The target is a bacterial 2-aminomuconate deaminase: MTAADIQIYNPDALGAPLGQYTHVTRVKASEFLFIAGMLSADPDGNVVGERDFDAQCTQVFANLHAALRSADADWSNVVQFTTYMVHSQSIPEFMAYRLREFPKMFPDGKYPPNTLLLVDRLVQEPFLVEVQTIAAV

The starting binder is a nanobody: EVQLVESGGGLVQAGGSLRLSCAASGFTGEFIAMYWYRQAPGKQRVVVASIDKNGNTYYSNSVKGRFTISRDNAKNTVYLQMNSLKPEDTAVYYCARLEWSGGRLYGHWGQGTQVTVSS

Here is the predicted structure of the unmutated complex.
Amino acid sequence: MTAADIQIYNPDALGAPLGQYTHVTRVKASEFLFIAGMLSADPDGNVVGERDFDAQCTQVFANLHAALRSADADWSNVVQFTTYMVHSQSIPEFMAYRLREFPKMFPDGKYPPNTLLLVDRLVQEPFLVEVQTIAAV
Amino acid sequence: EVQLVESGGGLVQAGGSLRLSCAASGFTGEFIAMYWYRQAPGKQRVVVASIDKNGNTYYSNSVKGRFTISRDNAKNTVYLQMNSLKPEDTAVYYCARLEWSGGRLYGHWGQGTQVTVSS
């Protein structure tokens, strides 16, 4: 279900975004989903992909997709990501992950805005990445 | 100094082909990805194809099956083979390079090359 009106655009004043994101999303929607930051945890809370950044990204987005599907939403309903990471050396790995996987999630190239931050640590030491998401329906 | 220089643009009839080149020089960082973007008059600059350091490629739906991106590491050059061209492909085409150096992510843009497809 994709009832929300989501417009993705990049103002000339900001230059074209280089990568799998956009500068601005304008939204008309009846409801918004505020989705907690997803971590690389299985349903029992075990860390999946310890010391494996790519595997953690895979689990994080799988968990996020499950959260979206629980509300009959999908990737096309996402209006913003916020990405938290703990190691700057993982930034090229995250870029590679998005290059490989985001076209599958966003086949029309309409990527949501994203903020990427480095933090001292996440809630448990082995977690390397967390993604917080807002969606509109 | 780093440079990205596009070439190979021009005027072509619909149904025709062009091959764009993007030559990179002066780069010393780790290559992450190279992109082809295009900007039609009055439109936003949008990605049409990309190739990453592992050889994974992406194509927008509007060009998939008609355009092919490739990389020649020996010449430090990325190509965009554009076949079955349509008037809707008329745009300035830009190459862009994402690299990692000294703990920083850098993006670089070329100056662009005009492609005009006449009907």

The site combines a helical stretch of the target, from Ser88 to Pro103, with loop residues including Asn10, Ala16 to Gln20, Pro107 and Tyr111. Numbering runs sequentially along each chain and follows no antibody scheme. All structures and binding changes here are a computational model's predictions, not experimental observations. Each design mutates the best binder so far, called the parent sequence, and is compared with it.

Binder Ile32, Tyr58 and Ala96 touch target Pro92, Pro103 and Leu18, respectively. What does I32P/Y58F/A96G do? Predicted affinity is much lower, and no reliable binding arrangement emerges. Proline and glycine may disturb the binder's backbone, but no single mutation can be blamed.

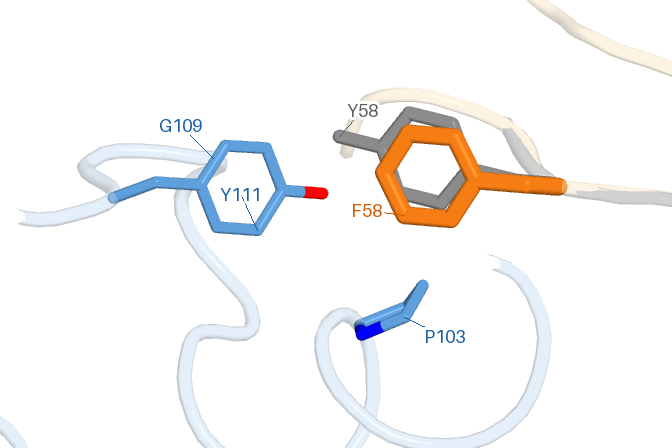
Y58F is laid onto the parent's pose near target Pro103, Gly109 and Tyr111, with the old side chain gray, the new one orange and target residues blue. Each close-up shows one of several predicted models, with close polar atoms joined by dashes; the text counts only contacts that most of the models share.

Arg104, in the binder's CDR3 loop, has no lasting contact with the target. How does R104E fare? Predicted affinity is higher, and this becomes the parent sequence. Glu104 makes no lasting contact either, so the contacts do not explain the gain.

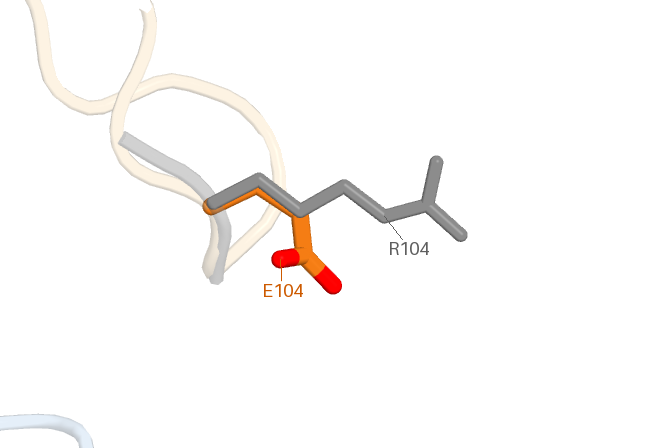
R104E is shown, with no target residue near enough to draw.

Tyr58 in CDR2 rests against target Pro103. What follows from Y58L? The mutation is predicted to be damaging. Leu58 still reaches Pro103, so its branched shape may fit there less well than the flat ring.

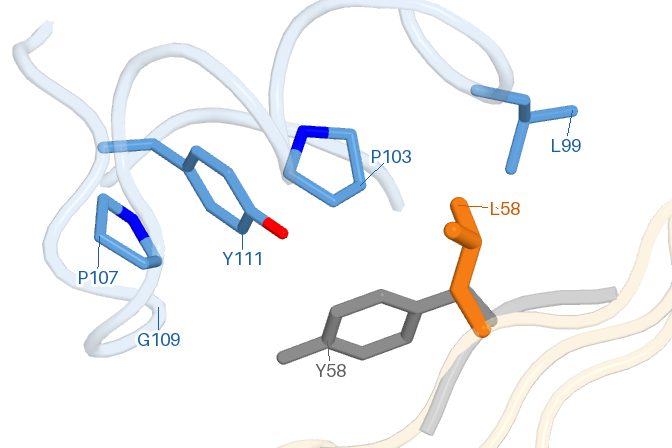
Y58L appears with target Leu99, Pro103 and Tyr111.

Binder Tyr35 covers target Leu18, Gly19 and Leu99, binder Leu98 meets Leu18 too, and binder Leu105 touches target Ile91 and Met95. What about Y35R/L98F/L105Q? Predicted affinity is far lower, with no dependable pose. Putting charged and polar groups against hydrophobic residues is a plausible cause, though the mutations are not separated.

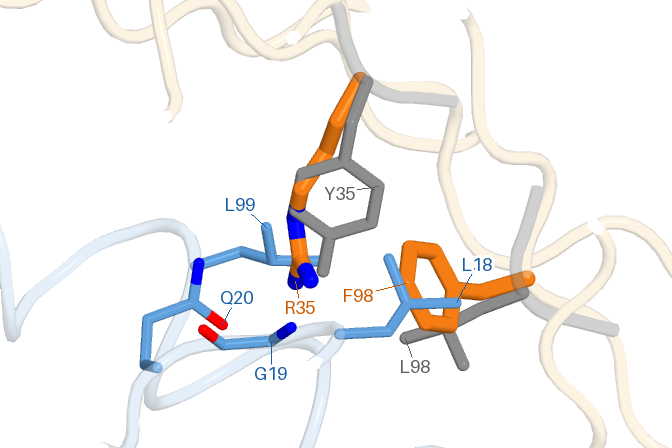
Y35R/L98F is overlaid on the parent's pose beside target Leu18, Gly19, Gln20 and Leu99.

Binder Ile32 touches target Pro92, binder Tyr58 meets target Pro103, and CDR3's Trp100 spans target Ser88, Ile91 and Pro92. How does I32V/Y58F/W100P compare? It is predicted to be severely damaging, and the binder cannot be placed with confidence. Exchanging a broad ring for backbone-constraining proline may contribute.

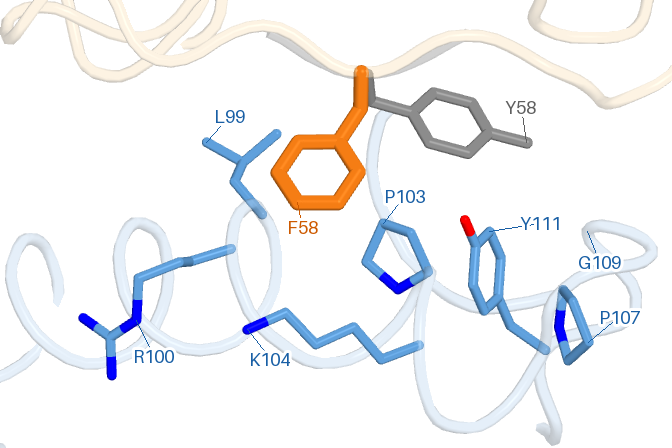
Y58F is superimposed on the parent's pose near target Leu99, Arg100 and Pro103.

Asp52 in CDR2 lies against target Leu99. What happens with D52Y? Predicted affinity is much lower, and no convincing complex results. A ring might seem a natural partner for leucine, but there may be too little room for one.

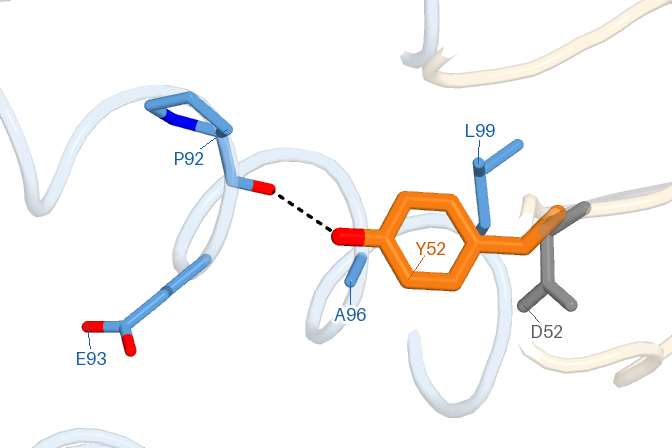
D52Y is shown with target Pro92, Glu93, Ala96 and Leu99.

Ala33 in CDR1 also contacts target Leu99. What is the effect of A33G? It is predicted to be advantageous and joins R104E in the parent sequence. Gly33 only grazes Leu99, but binder Tyr35 gains a hydrogen bond to target Gln20, and binder Asn56 now meets target Arg100. Removing the methyl group may let neighboring residues settle more favorably.

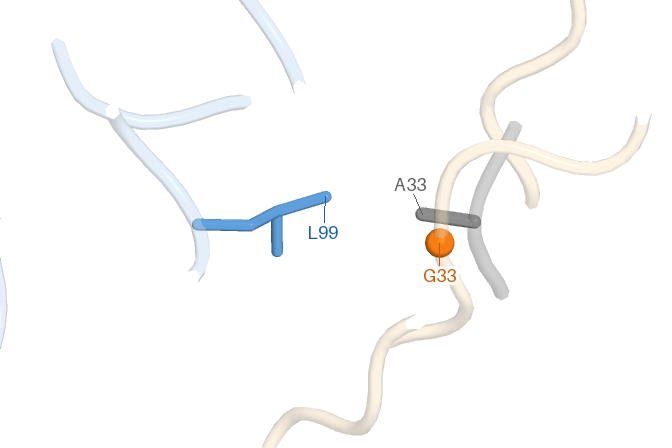
A33G appears beside target Leu99.

In this parent sequence, binder Asp52 still touches target Leu99. What does D52W bring? Predicted affinity is far lower, with the pose left uncertain. Both aromatic replacements behave alike, supporting the inference that space here is limited.

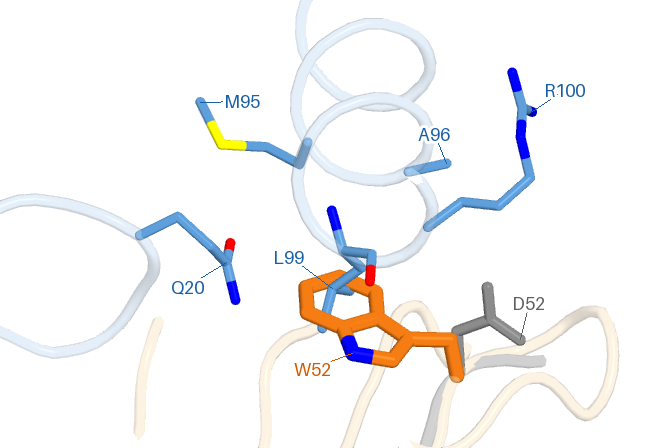
D52W is laid onto the parent's pose among target Gln20, Met95, Ala96, Leu99 and Arg100.

Binder Trp100 lies across target Ser88, Ile91 and Pro92. How does W100N perform? The mutation is predicted to be strongly damaging. Asn100 keeps only the Pro92 contact, suggesting that a small polar amide cannot cover this helical surface as the indole ring does.

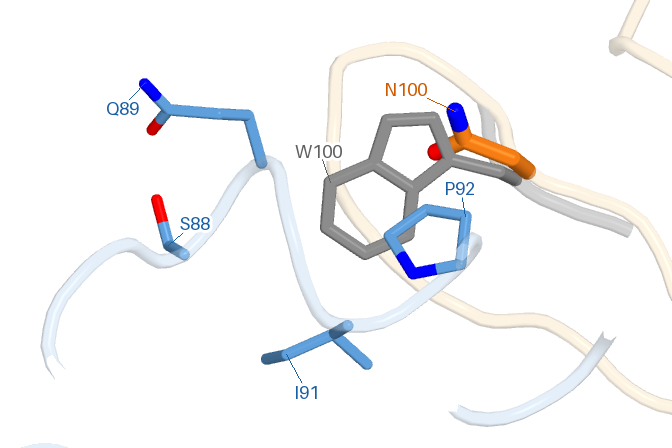
W100N is drawn with target Ser88, Gln89, Ile91 and Pro92.

Binder Tyr58 now touches target Pro103 and hydrogen-bonds to the backbone of target Gly109. What does Y58L do in this setting? Predicted affinity is much lower. Leu58 contacts target Arg100 and Pro103 but cannot supply the hydrogen bond, a loss that may compound an awkward fit.

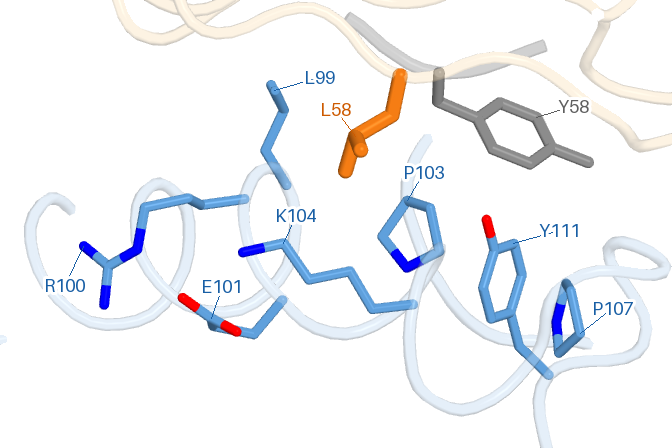
Y58L is shown near target Arg100, Pro103 and Pro107.

In CDR2, Asn54 has no regular partner, Asn56 meets target Arg100, and Tyr58 engages target Pro103 and Gly109. What comes of N54Y/N56D/Y58A? It is predicted to be tolerated, with little change, and is not carried forward. Asp56 and Ala58 retain the Arg100 and Pro103 contacts. Target Glu93 gains a hydrogen bond from binder Tyr54 and a salt bridge from binder Lys53, while binder Asn61 and target Pro107 form a backbone hydrogen bond. These gains may be offset as binder Glu30 nears the like-charged Glu93 and binder Tyr37 leaves target Leu18.

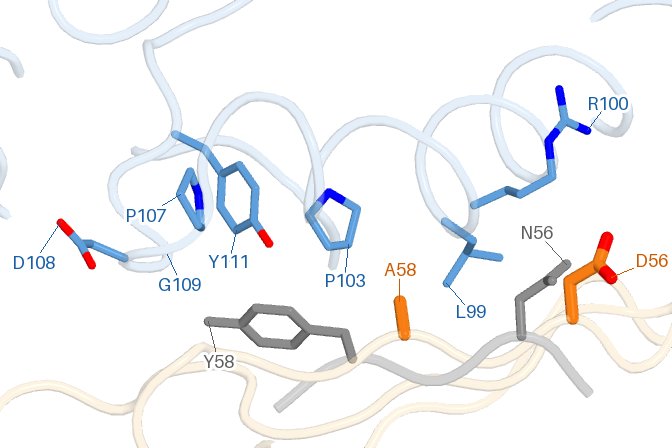
N56D/Y58A appears with target Arg100, Pro103, Pro107 and Gly109.

Tyr35 in CDR1 sits against target Leu18, Gly19, Gln20 and Leu99, hydrogen-bonding to Gln20. What does Y35R do alone? Predicted affinity is far lower. Arg35 only brushes those residues, and binder Tyr37, Gln44 and Ala96 lose interactions with target Gly19, Asn10 and Leu18, respectively. A long, charged side chain probably suits this partly hydrophobic spot poorly.

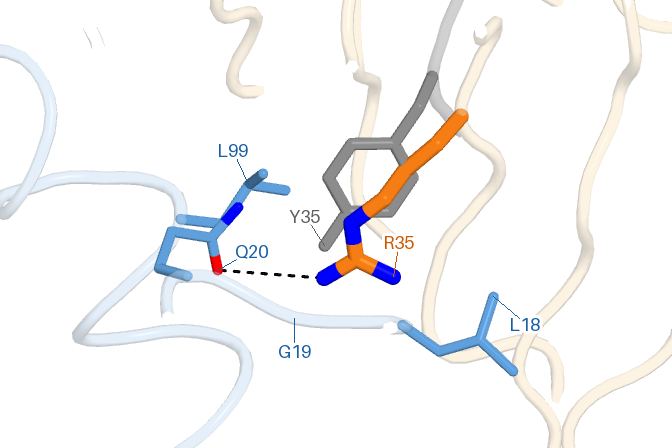
Y35R is drawn among target Leu18, Gly19, Gln20 and Leu99.

Leu105 in CDR3 nestles against target Ile91 and Met95. How does L105W compare? It is predicted to be highly damaging. Trp105 touches the same pair, so the contacts offer no explanation, although excess bulk is a possibility.

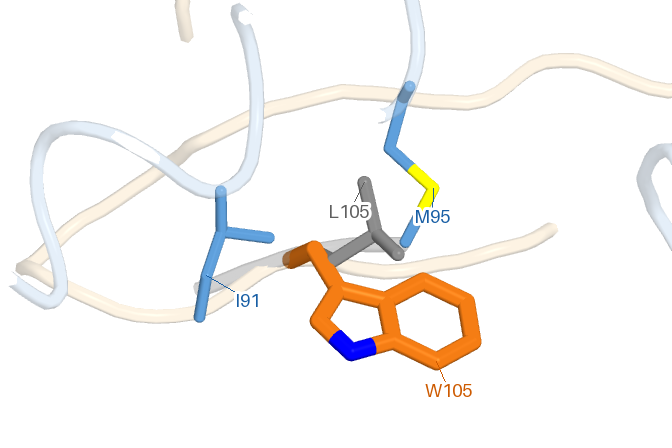
L105W appears beside target Ile91 and Met95.

Binder Ile32 touches target Pro92 and Met95, binder Asn56 meets target Arg100, and binder Leu98 also contacts Met95. What results from I32E/N56D/L98F? Predicted affinity is much lower, without a trustworthy pose. Charge against a hydrophobic patch or crowding by phenylalanine could be responsible, but neither is tested alone.

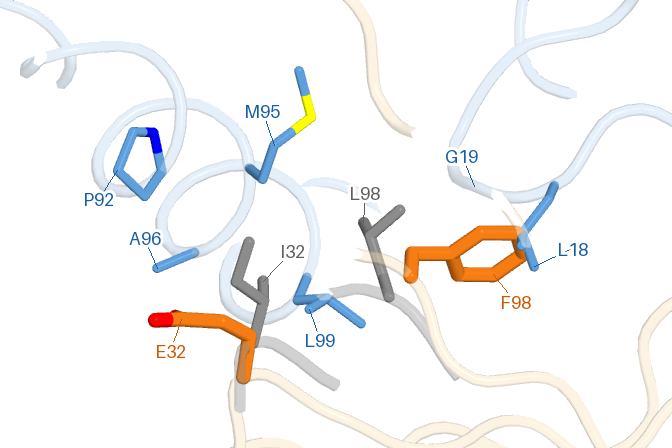
I32E/L98F is overlaid on the parent's pose near target Leu18, Pro92 and Met95.

Binder Tyr35 contacts target Leu18 to Gln20 and Leu99, binder Asn54 lacks a regular partner, and binder Tyr58 engages target Pro103 and Gly109. What about Y35S/N54Y/Y58A? Predicted affinity is higher, and all three mutations enter the parent sequence. Ser35 skims Gln20 and Leu99, Tyr54 hydrogen-bonds to target Glu93, and Ala58 meets target Arg100 and Pro103. Binder Val47, Ser50 and Asp52 gain contacts with target Tyr111, Leu99 and Ala96, respectively, while binder Tyr37 and Gln44 lose some loop contacts. Smaller side chains may let the binder settle against the helix, but the credit belongs to the combination.

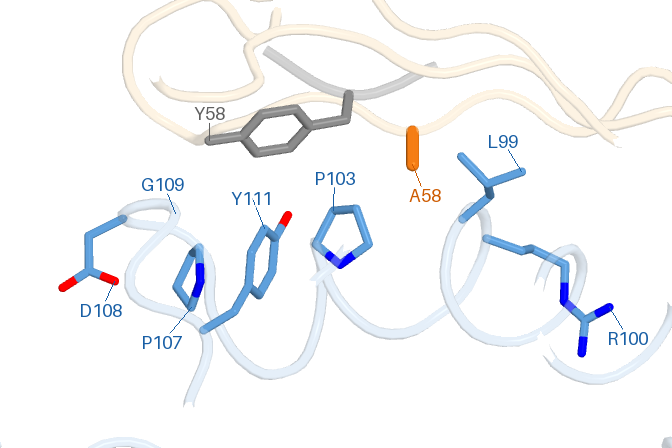
Y58A is shown with target Arg100, Pro103 and Tyr111.

Lys53 in CDR2 forms a salt bridge with target Glu93. What does K53H change? Predicted affinity is lower. His53 has no stable partner, and binder Ser50 and Asp52 lose their helix contacts, though binder Gln44 regains packing against target Asn10. Shorter and mostly uncharged, histidine probably cannot replace the ion pair.

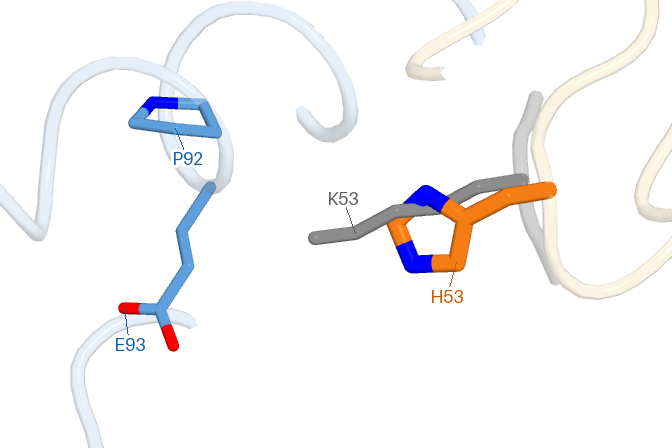
K53H appears near target Pro92 and Glu93.

Binder Asn56 touches target Arg100, binder Ala58 meets target Arg100 and Pro103, and binder Trp100 covers target Ser88, Ile91 and Pro92. How does N56Q/A58Y/W100M fare? It is predicted to be very damaging. Gln56 keeps its partner, and Tyr58 hydrogen-bonds to the Pro103 backbone and touches target Lys104, but Met100 reaches only Pro92. Binder Asn61 and Asp52 also lose target Pro107 and Ala96. The reduced coverage echoes W100N, though the other mutations may contribute.

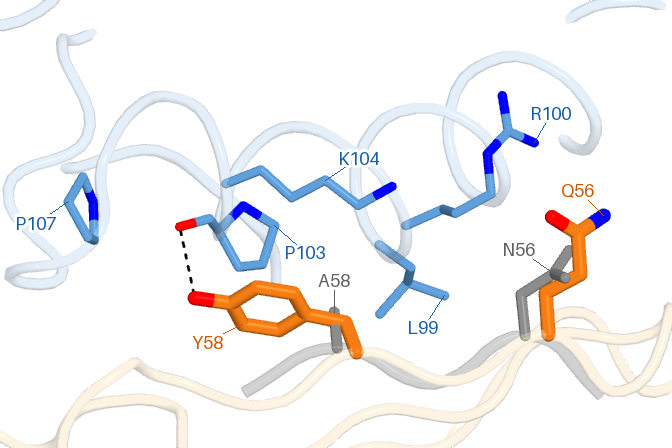
N56Q/A58Y is drawn with target Arg100, Pro103 and Lys104.

Binder Ala58 sits against target Arg100 and Pro103. What follows from A58L? Predicted affinity is much lower. Leu58 keeps only Pro103, and binder Asp52, Ala96 and Leu98 lose contact with target Ala96, Leu18 and Met95, respectively. The branched side chain may shift the binder enough to loosen distant packing.

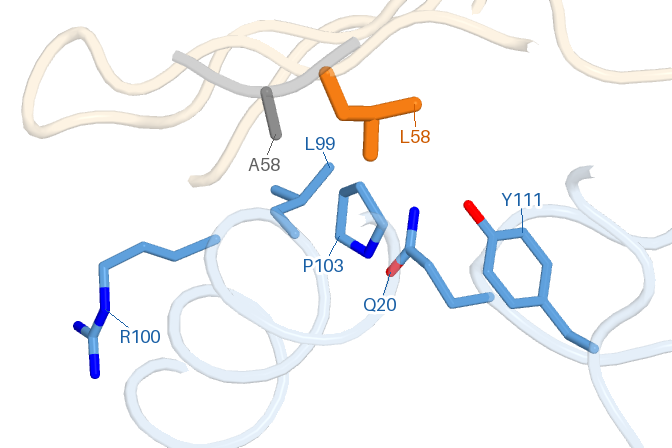
A58L is shown near target Leu99, Arg100 and Pro103.

The best design carries A33G/Y35S/N54Y/Y58A/R104E, with a confidently modelled interface and a predicted affinity far higher than the starting binder's. Its sequence is: EVQLVESGGGLVQAGGSLRLSCAASGFTGEFIGMSWYRQAPGKQRVVVASIDKYGNTAYSNSVKGRFTISRDNAKNTVYLQMNSLKPEDTAVYYCARLEWSGGELYGHWGQGTQVTVSS

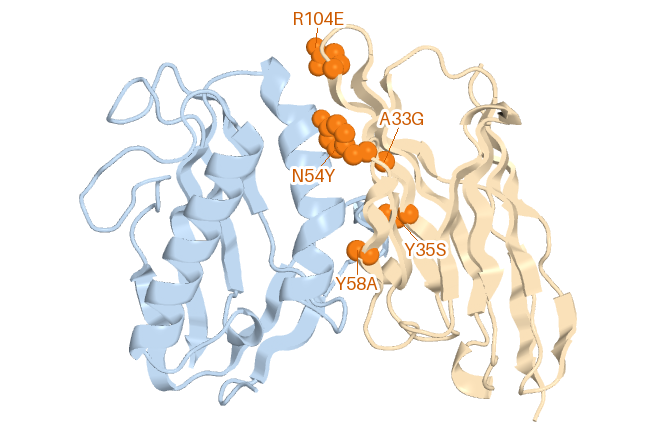
The whole complex shows the target in pale blue and the binder in pale orange, with side chains that differ from the start as orange spheres.

The predictions favor a binder that covers the target's hydrophobic surface with closely fitting side chains. Binder position 100 calls for a broad ring, tryptophan, over target Ser88, Ile91 and Pro92. Around it, the aliphatic binder residues Ile32, Leu98 and Leu105 share target Met95, while binder Ala96, Leu98 and Trp109 cover target Leu18.

Polar contacts complete the modelled interface. Target Glu93 is matched by a positive charge at binder position 53 and a hydrogen-bond donor at 54. Framework residues Tyr37, Gln44 and Asn61 hydrogen-bond to the target's backbone at Gly19, Asn10 and Pro107, though none is probed by mutation.

Near target Leu99 and Pro103, the predictions favor compact binder residues: Gly33, Asp52 and, as introduced together with Tyr54, Ser35 and Ala58. Binder Glu104 is also preferred, for reasons the contacts do not reveal. The choices to avoid in the binder are large aromatics at 52, arginine at 35, histidine at 53, leucine at 58, tryptophan at 105 and smaller replacements for Trp100.